# Side-chain changes in a nanobody designed against a DUF465 protein

The target was a small DUF465 domain-containing protein from the Rhizobium/Agrobacterium group. The site was largely helical, with nonpolar side chains lying among charged and polar ones. The binder was a 126-residue nanobody (VHH), numbered sequentially along its chain rather than by an antibody scheme. All structures and binding effects described here were computed, not measured.

Target sequence: MTDAPLPLLNWQRLVEIDRLAKRREELCQRIAKLKPHAHQRVALEERIRQVTLQQMQLENQLQGRRQ

Starting nanobody: QVQLVESGGGLVQPGGSLRLSCAASGFILKKYNMNWVRQPPGKGLEWVSGIYTPGGVKTYADSVEGRFTIIRDNDKKMVYLQMTSLKTEDTAVYYCAKDRFRRGGDGEEEPPFRSEGQGTQVTVSS

The predicted pose of the binder on its target:
Amino acid sequence: MTDAPLPLLNWQRLVEIDRLAKRREELCQRIAKLKPHAHQRVALEERIRQVTLQQMQLENQLQGRRQ
Amino acid sequence: QVQLVESGGGLVQPGGSLRLSCAASGFILKKYNMNWVRQPPGKGLEWVSGIYTPGGVKTYADSVEGRFTIIRDNDKKMVYLQMTSLKTEDTAVYYCAKDRFRRGGDGEEEPPFRSEGQGTQVTVSS
């Protein structure tokens, strides 16, 4: 079945975008509690990058590629 | 009413530098995550960089890591993108985007990367 309605597909993407944004906020809160040179910062920053890339991919599916 | 006005684009040669500016009004800048996105000719939006709260964590797409720096000035309500070592592949319209979080719940949602301004054109050509 190819026929999921466009609003339902966009809604599912929007829900996932929201979850990714909340995950990023949680990672930022963990970084804010670390010392500037802590080893854990590198891994957390990389996870934030990965979450952001996933969100961007969903955004492209949602709005097309134009302003 | 939220407004984001991008400026500072132009024509530069490969290897050049440019600083983009984003003037933000109608919201408290320090409370929101801010992103730069770009649209290369004939392509979709591509995320470039973001600055996130709390902590002011800066992140960059792999293609610009080490070359671009995002800067936020909450007092002046400005976000900047300092670009160095520019490549022809960086040619695009660049947009500043306010991050969105779900509120209200009336079934309408704003995407986090939606531009509120016209963007600023960056062209890297020899």
């Amino acid at each position: 079945m190819t026929d999921a309605p466009l609003p339902l597909l966009n809604w599912q993407r929007l829900v996932e975008i929201d979850r990714l944004a909340k995950r990023r906020e949680e990672l930022c809160q963990r970084i804010a509690k670390l010392k500037p040179h802590a080893h854990q910062r590198v891994a957390l920053e990389e996870r934030i990058r990965q979450v952001t890339l996933q969100q961007m991919q969903l955004e492209n599916q949602l709005q097309g590629r134009r302003q | 009413q939220v407004q984001l006005v991008e400026s500072g684009g132009g024509l530069v040669q490969p290897g050049g530098s440019l600083r983009l500016s984003c003037a933000a009004s109608g919201f408290i800048l320090k409370k929101y995550n801010m992103n730069w996105v770009r649209q290369p000719p004939g392509k979709g939006l591509e995320w470039v960089s973001g600055i996130y709260t709390p902590g002011g964590v800066k992140t960059y797409a792999d293609s610009v890591e080490g070359r671009f720096t995002i800067i936020r000035d909450n007092d002046k309500k400005m976000v900047y993108l300092q670009m160095t070592s520019l490549k022809t592949e960086d040619t695009a319209v660049y947009y500043c985007a306010k991050d969105r979080f779900r509120r209200g719940g009336d079934g309408e949602e704003e995407p986090p990367f939606r531009s509120e301004g016209q963007g600023t054109q960056v062209t890297v050509s020899s």

In the starting model, binder W47 lay against target T52, L53 and M56, while binder Y52, P54 and V57 gathered around target C28. Salt bridges joined binder D62 to target R49 and binder D99 to target R24. Each variant was made from the running best, initially this design, and compared with it.

## T to E at position 59

Binder T59 rested against target I48. With E in its place, the binder was a far weaker predicted hit than the running best, and the change was dropped. No reliable pose emerged, but glutamate may have been too long for the space.

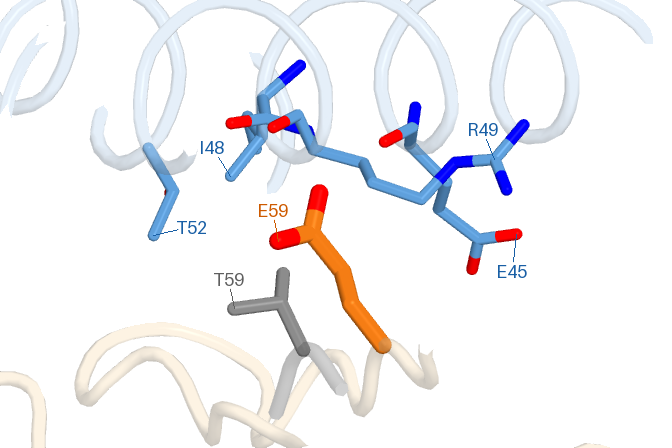
T to E at position 59, with the old side chain in gray, the new in orange, and target E45, I48, R49 and T52 in blue. The close-ups each come from a single predicted structure, whose polar contacts are dashed; a bond that most other predictions lack is treated as absent in the text.

## T to F at position 59

The same threonine beside target I48 was changed to F. Assessed for binding, this variant was predicted to bind far less strongly than the running best and was discarded. It could not be placed with confidence. Since both an acidic and a nonpolar replacement had fared badly, size seemed a likelier cause than charge.

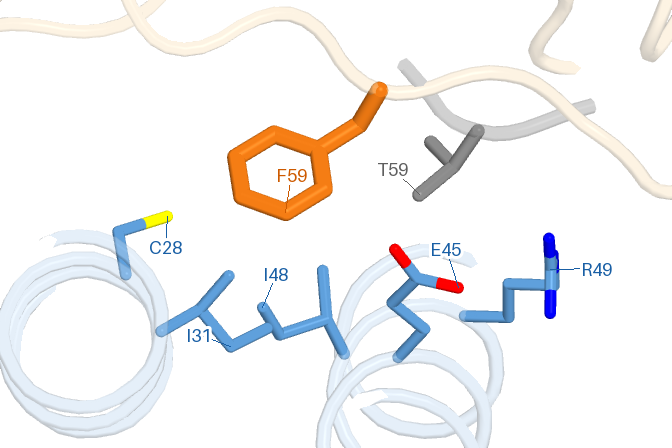
T to F at position 59, with target C28, I31, E45, I48 and R49.

## Y to S at position 52

Binder Y52 contacted target R24, C28 and I48. After the change to S, the computed affinity was far lower, so tyrosine stayed. The model settled on no clear pose, plausibly because serine could not replace a ring that spanned these residues.

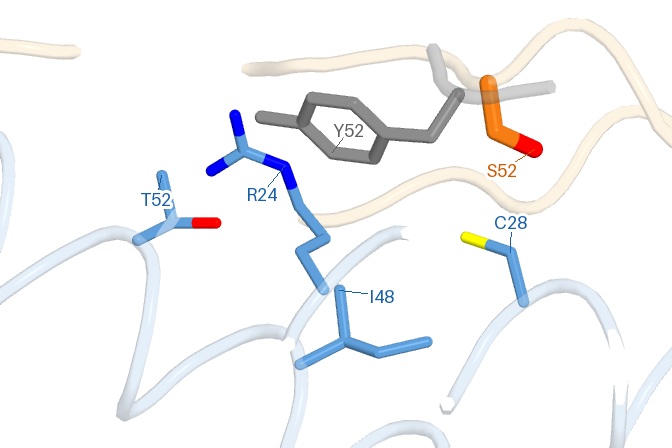
Y to S at position 52, overlaid on the earlier design's pose, with target R24, C28, I48 and T52.

## T to W at position 59, P to F at 111 and F to Y at 113

Before these changes, binder T59 touched target I48, binder F113 touched target M56 and E59, and binder P111 had no lasting contact. On this prediction, the three changes would make binding far weaker, and none was kept. There was no dependable pose to inspect. Tryptophan's bulk at 59 was a reasonable suspect, but the effects could not be separated.

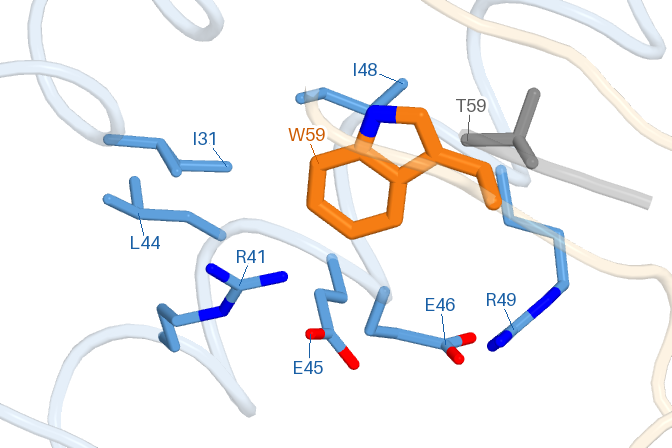
T to W at position 59, with target residues including I31, E45, I48 and R49.

## F to N at position 101, R to Y at 103 and G to P at 107

Binder F101 lay against target A21, whereas binder R103 and G107 had no consistent partners. Predicted binding after the three changes was stronger, and this variant became the running best.

In a shifted pose, binder N101 kept the contact with target A21 and hydrogen-bonded to target D18. Binder Y103 lay against target E25 and hydrogen-bonded to target Q29, and binder P107 met target D18. Elsewhere, binder T59 reached target R49, binder F113 reached target G64, and binder R114 approached the like-charged target R65. Better engagement of the target's polar residues may explain the gain, though no single change could be credited.

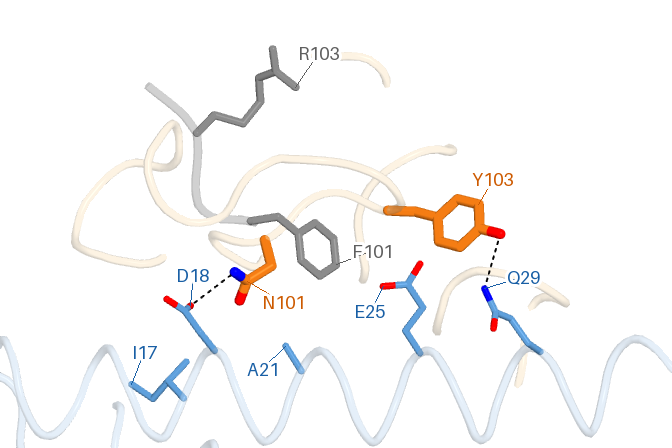
F to N at position 101 and R to Y at 103, with target I17, D18, A21, E25 and Q29.

## Y to F at position 103

This change removed the hydroxyl from binder Y103, which contacted target E25 and hydrogen-bonded to target Q29. Owing to the change, the modelled complex weakened, and tyrosine was retained. The phenylalanine lay instead against target W11, L14, V15 and D18, a more nonpolar patch. The hydroxyl may therefore have helped hold the ring at its polar site.

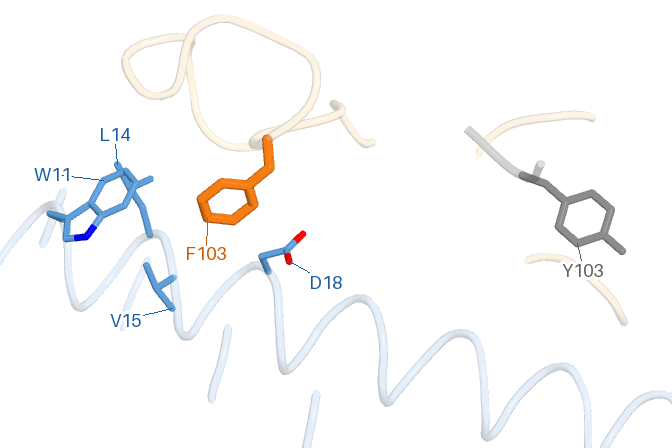
Y to F at position 103, with the old binder overlaid on the new pose beside target W11, L14, V15 and D18.

## F to R at position 113

In the running best, binder F113 touched target L62, G64 and R65. The binder with R here was a stronger predicted hit and became the running best. Arginine stayed against target G64 and hydrogen-bonded to the backbone of target Q63 and G64, although binder V57 lost its contact with target C28. A flexible hydrogen-bond donor probably suited the exposed backbone beyond the helix better than a nonpolar ring did.

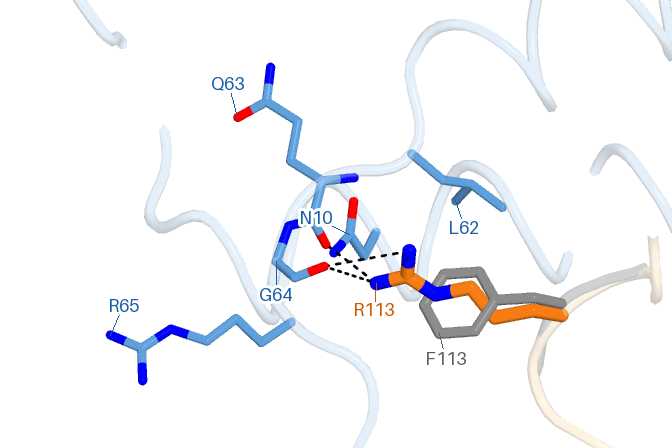
F to R at position 113, with target N10, L62, Q63, G64 and R65.

## T to E at position 59 in the updated binder

Binder T59, now resting on target R49, was again changed to E. This variant was predicted to bind the target far less strongly than the running best and was set aside. A salt bridge to that arginine might have seemed possible, but no trustworthy pose was found, again suggesting limited room.

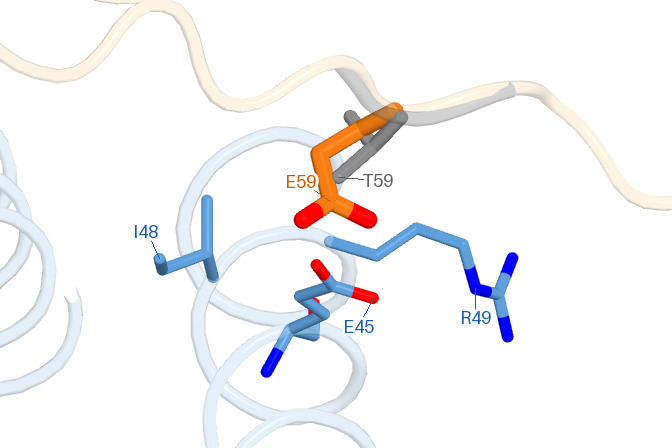
T to E at position 59, overlaid on the earlier design's pose, with target E45, I48 and R49.

## S to H at position 115

Binder S115 made no persistent contact with the target. After the change to H, the predicted affinity was higher, and the variant became the running best. Histidine made no persistent contact either. Binder R100, however, left target L14 and D18 for a salt bridge with target E59, and binder N101 drew away from target A21. Any benefit was presumably indirect, and the contacts did not establish its cause.

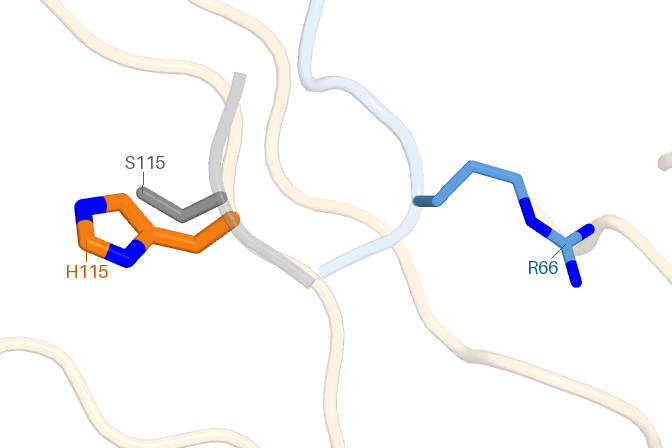
S to H at position 115, with target R66.

## R to F at position 100, N to H at 101 and R to N at 114

Binder R100 formed a salt bridge with target E59, binder R114 lay against that same glutamate, and binder N101 only grazed target D18 and A21. On this prediction, the changes together would make binding far weaker, so they were not carried forward.

Binder F100 found no stable partner, H101 remained marginal, and N114 only brushed target E59. The pose shifted, with loss of the hydrogen bonds from binder Y52 to target T52 and from binder D99 to target Q55. Removing two positive charges near target E59 was a plausible cause, although no change was tested alone.

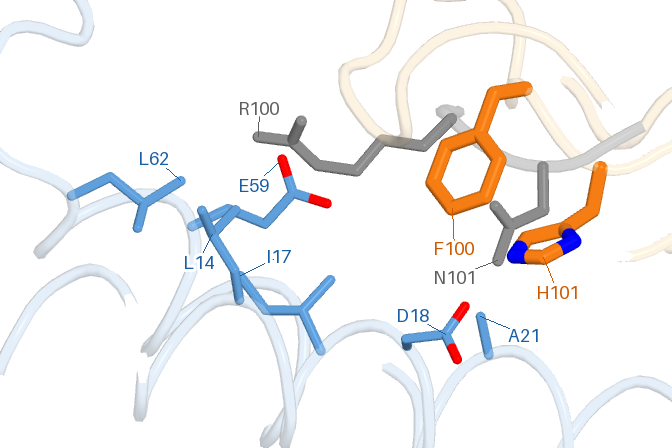
R to F at position 100 and N to H at 101, with target residues including D18, A21 and E59.

## Y to R at position 52

Binder Y52 now contacted target R24, C28 and I48 and hydrogen-bonded to target T52. Computed binding after the change to R was far weaker, leaving the running best unchanged. No convincing pose was obtained. Loss of the ring probably mattered, as with serine, and repulsion from target R24 may have added to the cost.

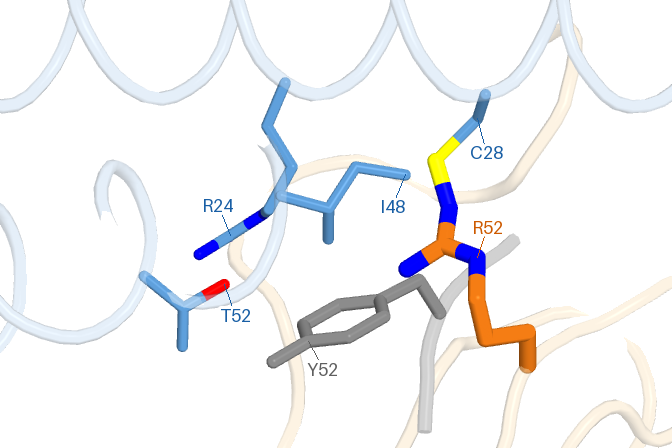
Y to R at position 52, with target R24, C28, I48 and T52.

## Y to W at position 52

The same tyrosine, set among target R24, C28, I48 and T52, was changed to W. The complex was predicted to weaken as a result, and the change was dropped.

Tryptophan touched target R24, T52 and M56, but lacked tyrosine's hydrogen bond and its contacts with target C28 and I48. The pose moved, and hydrogen bonds from binder L45 and D99 were lost. An aromatic ring apparently preserved part of the fit, since the penalty was milder than with serine or arginine.

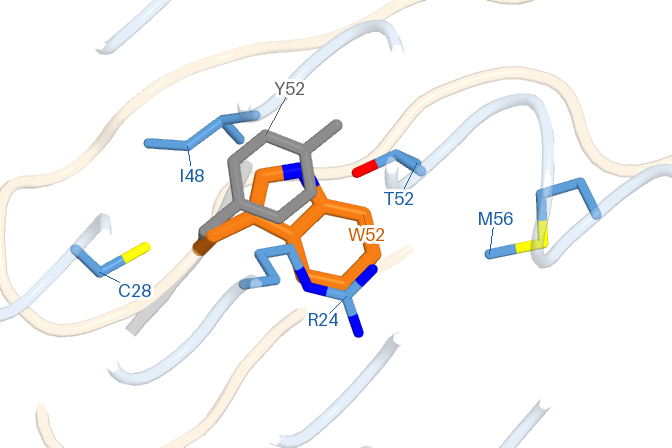
Y to W at position 52, with target R24, C28, I48, T52 and M56.

## T to S at position 59

Binder T59 lay against target R49. With S there, the binder was predicted to be a comparable hit to the running best, which stayed in place. Serine kept the same contact, suggesting that a small side chain sufficed and that threonine's methyl group added little.

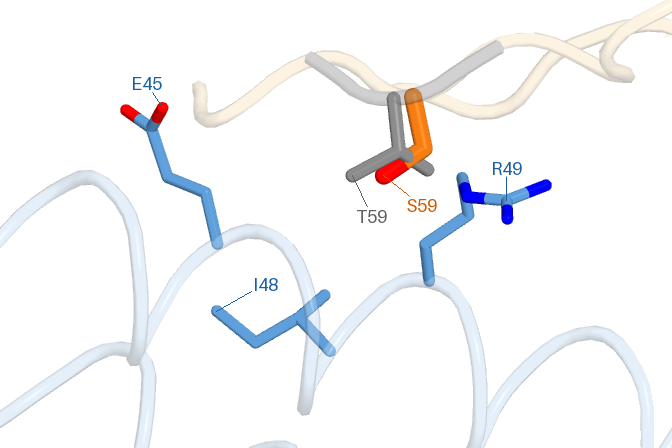
T to S at position 59, with target E45, I48 and R49.

## Y to T at position 103

Binder Y103, which rested on target E25, was changed to T. When binding was modelled, the variant bound far less strongly than the running best and was discarded. Threonine scarcely reached target E25. Binder Y52 also lost target C28, although binder N35 gained a contact with target M56. The shorter side chain probably could not supply the ring's reach and surface.

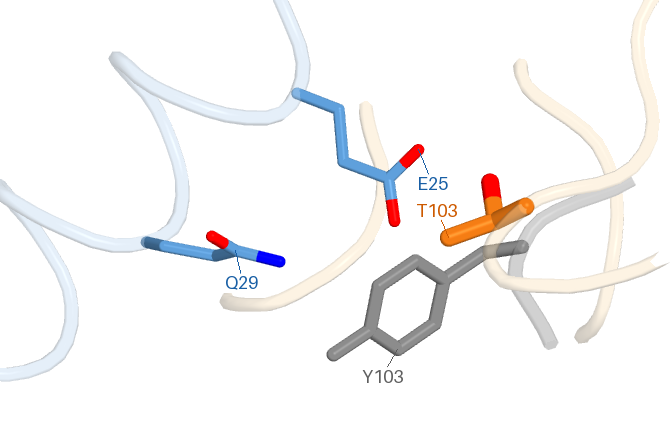
Y to T at position 103, with target E25 and Q29.

## D to Q at position 99

Binder D99 formed a salt bridge with target R24 and a hydrogen bond with target Q55, but sat near the like-charged target E59. After the change to Q, the expected affinity was far lower, and aspartate was kept. The pose was too uncertain to interpret. Losing the salt bridge likely outweighed any relief from repulsion, though the added length may also have mattered.

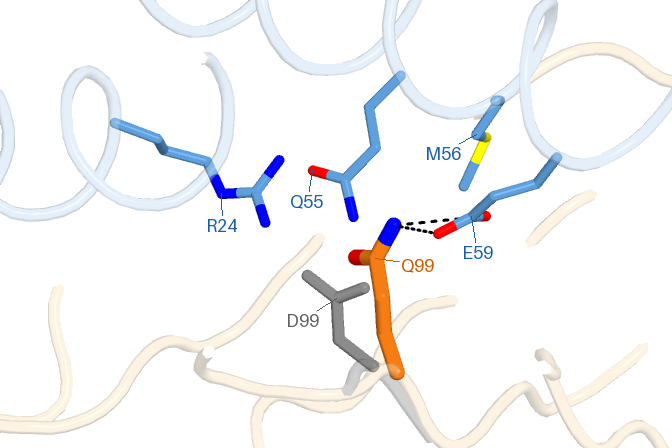
D to Q at position 99, with target R24, Q55, M56 and E59.

## Y to I at position 103

Binder Y103, still against target E25, was changed to I. On this prediction, the change would make binding far weaker, and it was not adopted. Like threonine, isoleucine made only glancing contact with target E25, and binder Y52 again lost target C28. A branched nonpolar side chain thus appeared to be no substitute for the ring.

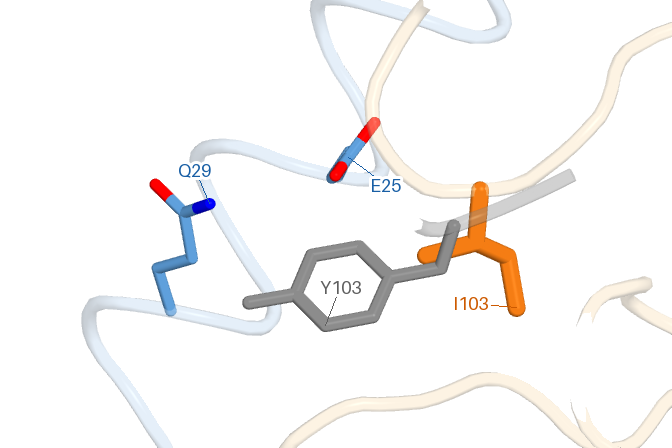
Y to I at position 103, with target E25 and Q29.

## The resulting design and what the predictions favored

The best design overall carried F to N at position 101, R to Y at 103, G to P at 107, F to R at 113 and S to H at 115. It was predicted to bind far better than the starting nanobody, and its interface was modelled with confidence.

Final sequence: QVQLVESGGGLVQPGGSLRLSCAASGFILKKYNMNWVRQPPGKGLEWVSGIYTPGGVKTYADSVEGRFTIIRDNDKKMVYLQMTSLKTEDTAVYYCAKDRNRYGGDPEEEPPRRHEGQGTQVTVSS

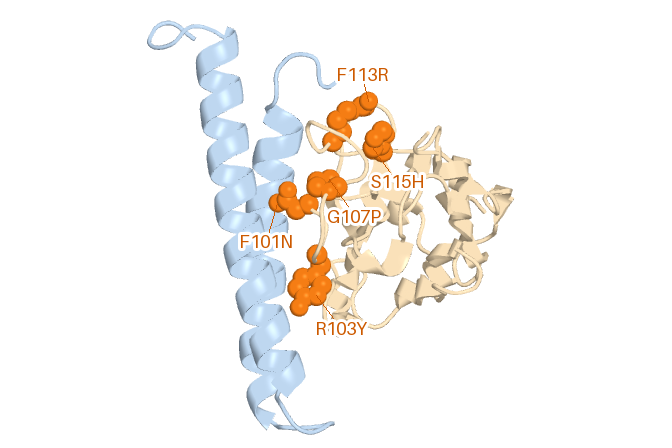
The whole final complex, with the target in pale blue, the binder in pale orange, and side chains that differ from the start as orange spheres.

The predictions favored tyrosine at binder positions 52 and 103, the first among target R24, C28, I48 and T52 and the second against target E25. They also favored aspartate at 99, facing target R24, and a small side chain, threonine or serine, at 59. Binder L45, W47, P54, V57 and D62 contributed to both the starting and final interfaces but were never varied.

Arginine was preferred to phenylalanine at 113 and histidine to serine at 115, although neither was among the final model's main contacts. Binder N101 and P107 were supported only as part of a group, as were the arginines at 100 and 114 beside target E59. The changes to avoid, on these predictions, were enlarging position 59, replacing either tyrosine even with another aromatic residue, neutralizing position 99 and, less certainly, removing the positive charges facing target E59.